Designing a nanobody against a Pseudomonas PAAR domain protein

The target is a PAAR domain-containing protein from Pseudomonas, possibly just one domain of it. Its site combines a strand, neighboring loops and helices.

Target: MNAPPLPLYTNEVSPEFLCRLDDSPFTEEQLAGFDNEVMAIIHLQQAYTEEHRPYAIYRVATEGSQTRYGGVIQQAAAPLVFTLDNGQKVTAAQKGDYVVYADGGTAQIITGAGEGDNDLALVGSRLCNGDEIINTLQGSYLLVAREGVSMAEDFLPSIEGAETNE

Starting nanobody: EVQLVESGGGLVQPGGSLRLSCAASGFLLSNFDMSWVRQAPGKGLEWVSYISDDGSTINYADSVKGRFTISRDNSKNTLYLQMNSLRAEDTASYYCARLRGRFDAPPVWGQGTLVTVSS

Computed backbone of the complex, before any changes:
Amino acid sequence: MNAPPLPLYTNEVSPEFLCRLDDSPFTEEQLAGFDNEVMAIIHLQQAYTEEHRPYAIYRVATEGSQTRYGGVIQQAAAPLVFTLDNGQKVTAAQKGDYVVYADGGTAQIITGAGEGDNDLALVGSRLCNGDEIINTLQGSYLLVAREGVSMAEDFLPSIEGAETNE
Amino acid sequence: EVQLVESGGGLVQPGGSLRLSCAASGFLLSNFDMSWVRQAPGKGLEWVSYISDDGSTINYADSVKGRFTISRDNSKNTLYLQMNSLRAEDTASYYCARLRGRFDAPPVWGQGTLVTVSS
Repeated sequence: MNAPPLPLYTNEVSPEFLCRLDDSPFTEEQLAGFDNEVMAIIHLQQAYTEEHRPYAIYRVATEGSQTRYGGVIQQAAAPLVFTLDNGQKVTAAQKGDYVVYADGGTAQIITGAGEGDNDLALVGSRLCNGDEIINTLQGSYLLVAREGVSMAEDFLPSIEGAETNE
Repeated sequence: EVQLVESGGGLVQPGGSLRLSCAASGFLLSNFDMSWVRQAPGKGLEWVSYISDDGSTINYADSVKGRFTISRDNSKNTLYLQMNSLRAEDTASYYCARLRGRFDAPPVWGQGTLVTVSS
């Protein structure tokens, strides 16, 4: 029995999606009820997001993520598990996890969100063979790139000649 | 499933201490900024404390400075609020909230834990 295919998520998103990332989680009635201290913090957060608007996102890769050369993450080891809409549980991937190809070959994930972010693998993470993760089974856990805000040095670092460190 | 579960509330006399815990599941605390907020009976939400995703920035509302300490243990995926020198005006339901940090995800806050400070 074939279940419907699970959605596959990429980092390609509409400008509307990017705009909505900074939507207030509070209704206008809740906002009207906050005291001045809370409102001052909310206004500082609004000023920050207006100065540093999102321009890209990077979703966390999981078991079931596919790569450009046709590999799949079959087992993943990050300390984070997602429950998908169909009840299936998939583990987040991290740097050091393996991608498996149809011929049984493997390649190791060698870039991710950075050590300060648990080396989580992302859509866009590179593999040691030059391959790249292109999608994921979960859509909502994502890293946001913002105008004027530097990413960590080890966030998806450039890897010229992925196999050059002999 | 994404959840925040607060615990540690209860009845305490003025001048006493309590430690609140906020156990997170379904996400990594180290990816997000976190906050404590509270709501006294009949009042709106009041911000209490904030800690950044890497722990480098910590802020407190003026009403609790010097008495409350926010902290977290990423290995236990748990946020804490140590409350000392409690006063009657600290009586409230206390909630932890996940805020945007370097990562974003849909908003989450817990069900709250009640702190009652009564002489």

Numbering is sequential along each chain, without antibody conventions. The binder's CDR1 meets target loop residues P79, L80, N118 and Y141, while CDR3 follows the target's L142–V144 strand and reaches D117 and D22. Mutations always refer to the binder, and each trial is compared with the working design, the best so far. All structures and binding outcomes here are computer predictions, not measurements.

1. Problem: Is the L99→F, F103→M variant worth synthesizing for tighter binding? Solution: No, it is predicted to bind far worse. In CDR3, L99 only grazes target Q45, but F103 nestles among V60, D117, L120 and Y141–L143. The variant has no reliable modelled placement; losing that ring is a plausible cause.

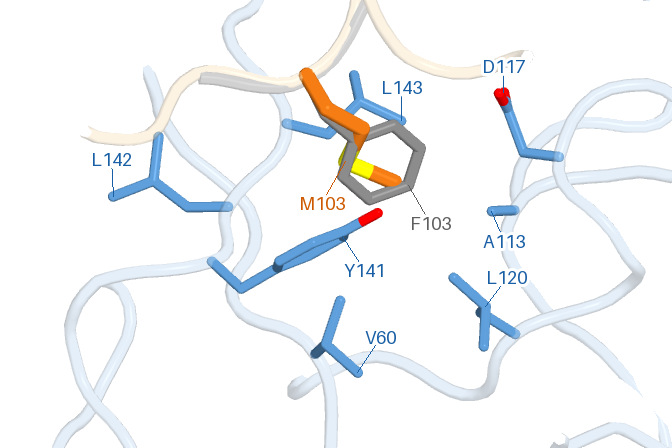
F103→M near target V60, D117 and Y141–L143, with the old side chain gray, the new orange and target residues blue. In every panel, a dashed line is a polar contact in that particular model; the text counts only contacts that most of the models share.

2. Problem: Should S30→T and D104→S go into affinity maturation? Solution: Yes, they boost predicted binding and join the working design. CDR1 position 30 keeps its hydrogen bond to target N118. CDR3 position 104 keeps its backbone bond to target L142 and now also rests against it. Removing a charge beside a leucine may help.

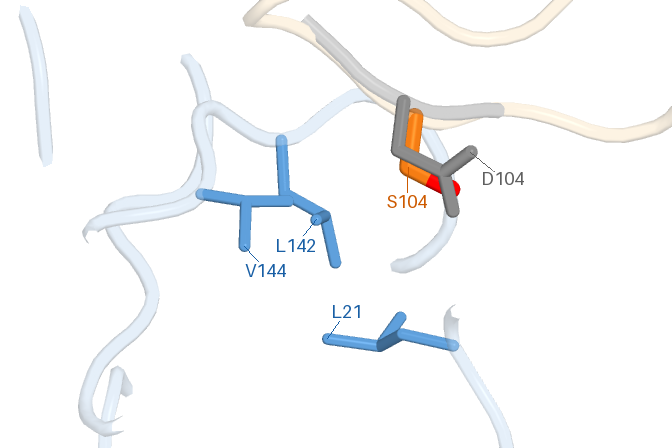
D104→S near target L21, L142 and V144.

3. Problem: Should F32→V with S104→T be considered a downgrade? Solution: Yes, a large predicted downgrade. Beforehand, CDR1's F32 leans on target Y141 and S104 bonds to L142; afterward, the model cannot place the binder with confidence. Valine may be too short to replace the ring, though threonine could share the blame.

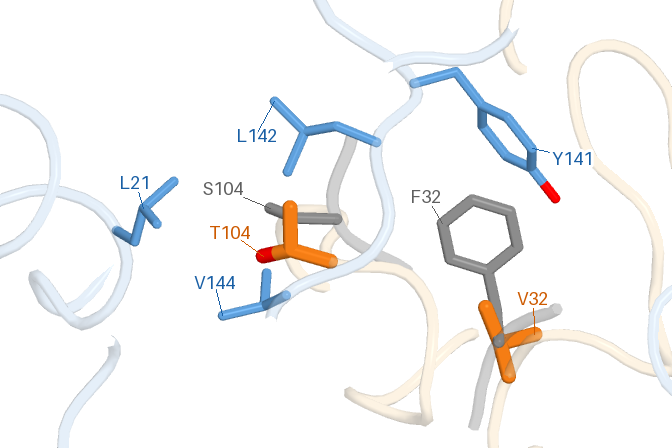
S104→T and F32→V near target L21, Y141, L142 and V144.

4. Problem: Do L28→I and R100→V do anything to binding? Solution: Not really; the prediction is neutral, and neither is kept. CDR1's I28 still meets target N118, L120 and Y141 but loses P79. CDR3's V100 gives up arginine's hydrogen bonds to the target's L21–D23 backbone, and binder T30 loses its bond to N118. These contacts may be dispensable.

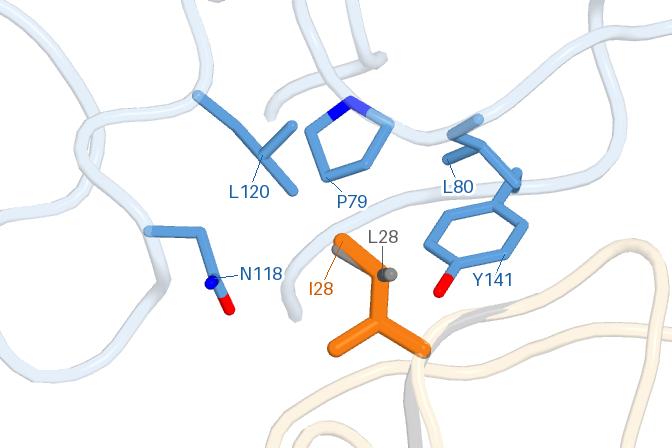
L28→I near target P79, N118, L120 and Y141.

5. Problem: Suppose someone swaps in L28→F and N31→H. Is that an upgrade? Solution: Yes, a predicted upgrade, and both carry forward. F28 adds target L80 to leucine's contacts, plausibly covering more nonpolar surface. H31, also in CDR1, keeps the hydrogen bond to target Y141, trades one to D117 for one to N118, and touches D117 and L120. Binder T30 loses N118 and F103 loses L120, evidently affordable costs.

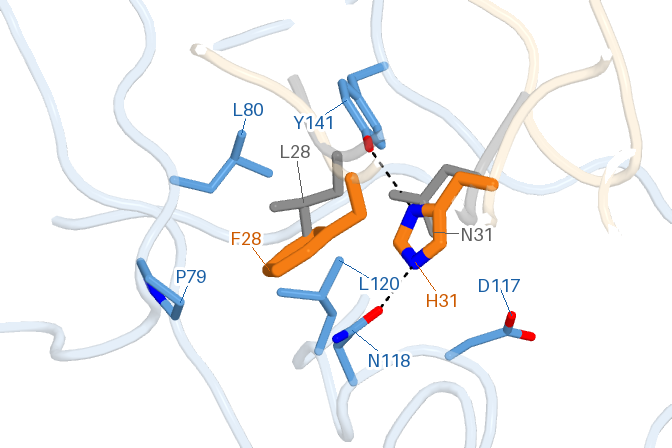
L28→F and N31→H near target P79, L80, N118 and Y141.

6. Problem: Is the H31→N, P107→A variant worth making? Solution: No, it is expected to bind worse. N31 hydrogen-bonds to target D117 and Y141 but lacks histidine's bond to N118 and its fit against L120. In CDR3, A107 loses proline's contact with target P25 and may loosen the loop. Either could be responsible.

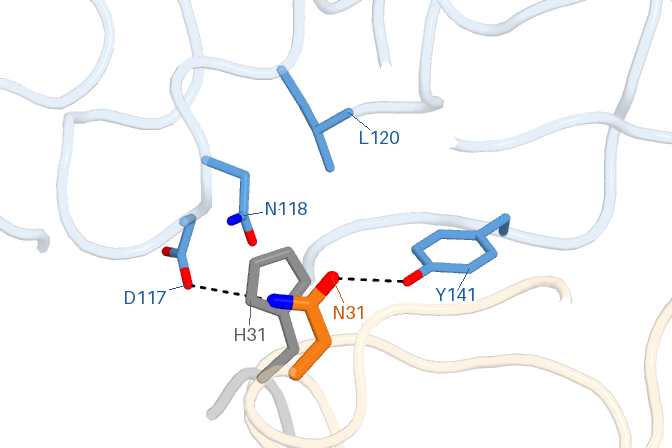
H31→N near target D117, N118, L120 and Y141.

7. Problem: Should R100→K and A105→V enter the maturation round? Solution: No, they undermine predicted binding. K100 loses arginine's salt bridge to target D22 and its bonds to the D22–D23 backbone. CDR3's V105 touches target Y141, as alanine does. Since trial 4 tolerates losing arginine, these contacts do not settle the cause.

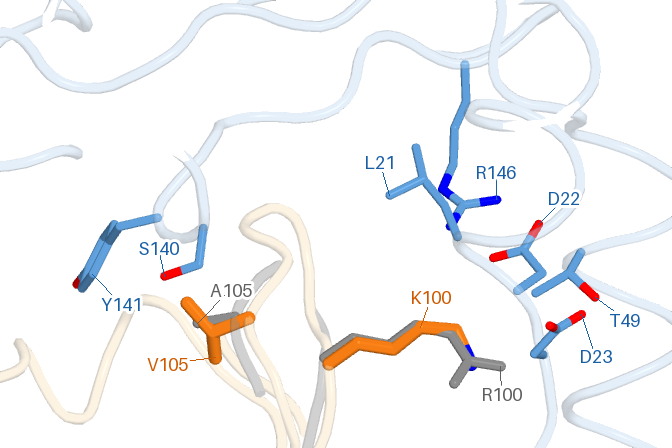
R100→K and A105→V near target D22, D23 and Y141.

8. Problem: Does F27→N with F28→H count as a downgrade? Solution: Yes, a severe one in the model. N27 merely brushes target Y141, where phenylalanine sits firmly. H28 retains only target L80, losing P79, N118, L120 and the backbone bond to Y141. Polar replacements probably suit this largely nonpolar patch poorly.

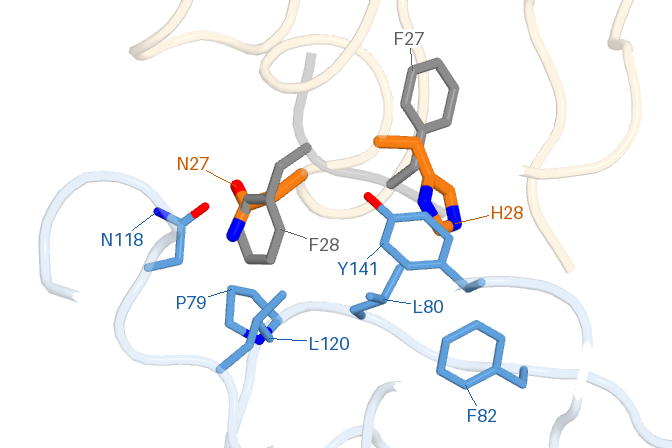
F28→H and F27→N near target P79, L80, L120 and Y141.

9. Problem: Do F28→L and S104→T affect binding at all? Solution: Yes, they weaken predicted binding. L28 keeps target N118 and Y141 but lets go of P79, L80 and L120. T104 retains L142 and adds V144, while the binder framework loses target Q30 and E37. The smaller side chain at 28 is a reasonable suspect.

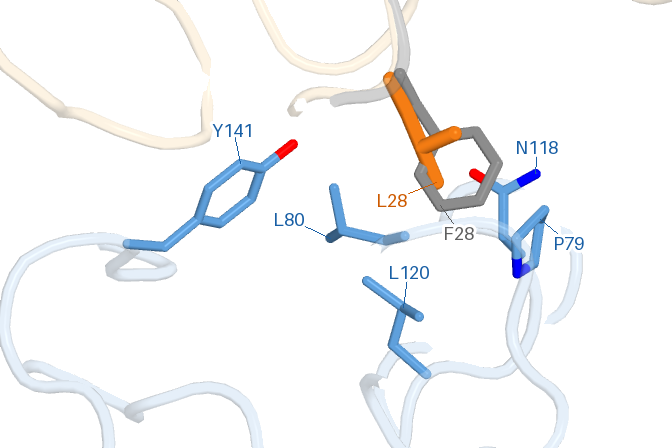
F28→L near target P79, L80, N118 and L120.

10. Problem: Would swapping in G26→Y and R102→I be an upgrade? Solution: No, a major predicted downgrade. CDR1's Y26 reaches target V81, whereas glycine only skims L80 and Y141. CDR3's I102 keeps the backbone bond to target V144 but cannot form arginine's salt bridge with D117. That charge pair may matter, as may glycine's flexibility.

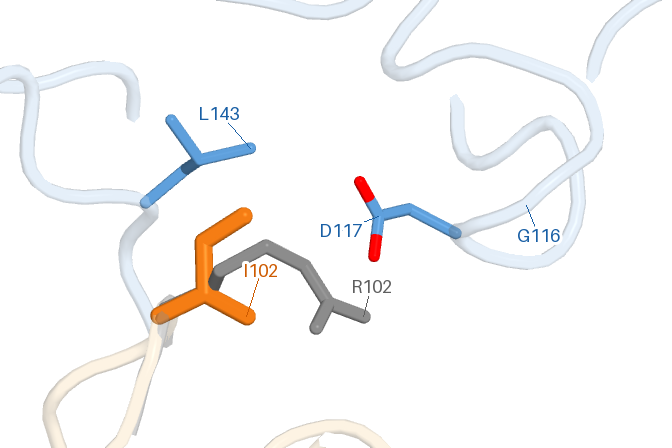
R102→I near target G116, D117 and L143.

11. Problem: Does the R100→K, F103→I variant merit synthesis? Solution: No, its computed binding is much worse. K100 bonds to target L21's backbone in place of D22 and D23, and the salt bridge disappears. I103 keeps target Y141–L143 but loses D117, suggesting that a branched side chain fills this space less well than a ring.

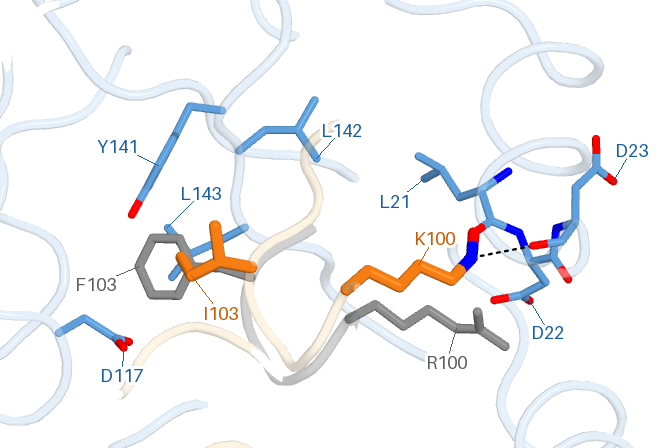
R100→K and F103→I near target L21, D22, D117 and Y141–L143.

12. Problem: Do F28→I and F103→Y belong in affinity maturation? Solution: No, they reduce predicted binding. I28 loses target P79, L80 and L120, as leucine does in trial 9. Y103 preserves phenylalanine's contacts and adds a hydrogen bond to target D117. The loss at 28 could explain the result, leaving tyrosine's own effect unresolved.

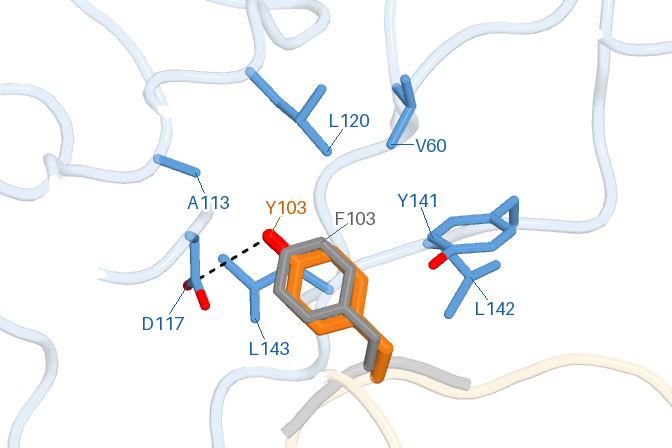
F103→Y near target D117 and Y141–L143.

13. Problem: Should we regard R100→V with S104→F as a downgrade? Solution: No, it is a predicted upgrade and becomes the working design. V100 surrenders arginine's bonds to target D22 and D23 but removes a positive charge near R146. F104 keeps the backbone bond to target L142 and now spans L21 and L142, while binder H31 settles against Y141. A ring between two leucines plausibly helps, though its effect is not isolated.

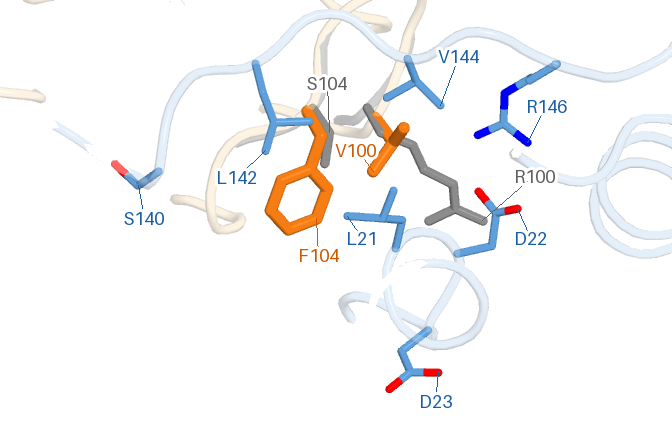
S104→F and R100→V near target L21, D22, L142 and R146.

14. Problem: Do F103→L and F104→M change binding? Solution: Yes, they sharply weaken predicted binding. The two rings cover target L21, D117 and Y141–L143; without them, no dependable complex emerges. Both replacements are hydrophobic, so shape and size probably matter too.

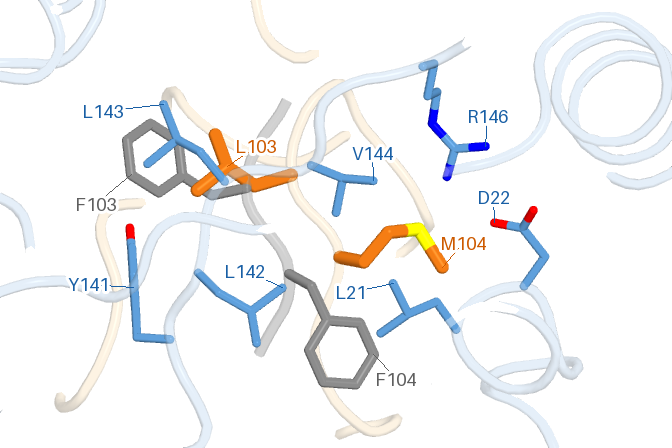
F103→L and F104→M near target L21 and Y141–L143.

15. Problem: Suppose we introduce L99→Y and F103→L. Does binding improve? Solution: No, it is predicted to fall steeply. In the working design, L99 touches target P25 and F103 lies along the strand. The variant's position is uncertain. As in trial 1, added bulk at 99 and the lost ring at 103 cannot be separated.

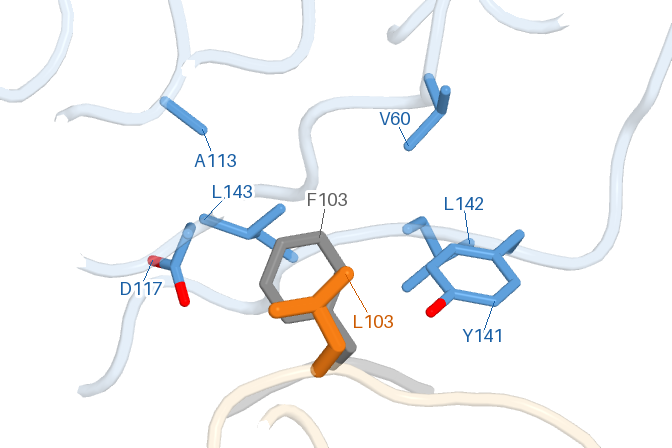
F103→L near target D117 and Y141–L143.

16. Problem: Is the H31→S, F104→P variant worth synthesizing? Solution: No, it is expected to bind far worse. H31 bonds to target N118 and Y141, and F104 to L142; the variant yields no trustworthy arrangement. Serine has less reach, and proline lacks a backbone NH, so it may disrupt pairing with the strand.

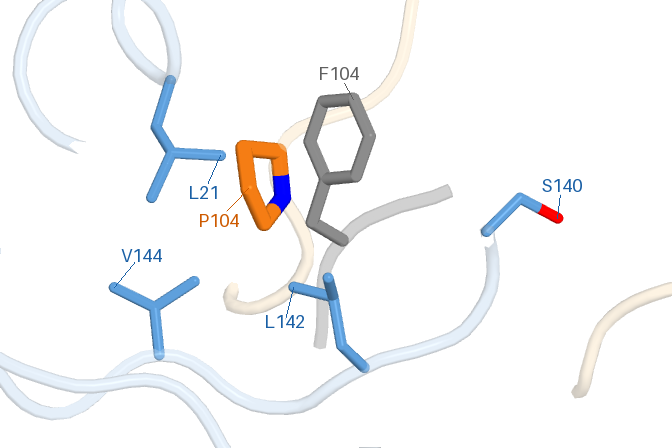
F104→P near target L21, L142 and V144.

The best design comes from trial 13 and carries L28→F, S30→T, N31→H, R100→V and D104→F. Its interface is confidently modelled, and its predicted binding is far better than at the start.

Final nanobody: EVQLVESGGGLVQPGGSLRLSCAASGFFLTHFDMSWVRQAPGKGLEWVSYISDDGSTINYADSVKGRFTISRDNSKNTLYLQMNSLRAEDTASYYCARLVGRFFAPPVWGQGTLVTVSS

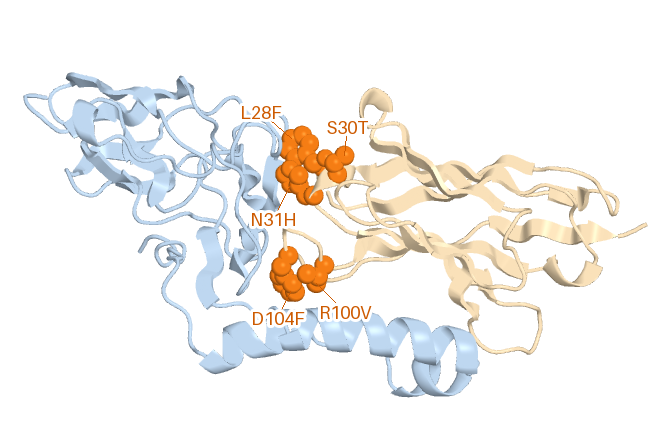
The final complex, with the target pale blue, the binder pale orange and side chains differing from the start as orange spheres.

What does this target want? With the caution that every mutation is tested in a pair, the predictions favor aromatic binder residues at 27 and 32 against target Y141, phenylalanine at 28 over P79, L80 and L120, and histidine at 31 bonding to N118 and Y141. In CDR3, they favor R102 opposite target D117, phenylalanines at 103 and 104 along the strand, and intact backbone bonds to L142 and V144. Binder L99 and P107 meet target P25, the framework rests on the helical region, and position 100 need not be charged. They argue against polar residues at 27 and 28, nonaromatic ones at 32 and 103, aromatic bulk at 99, lysine at 100 and proline at 104.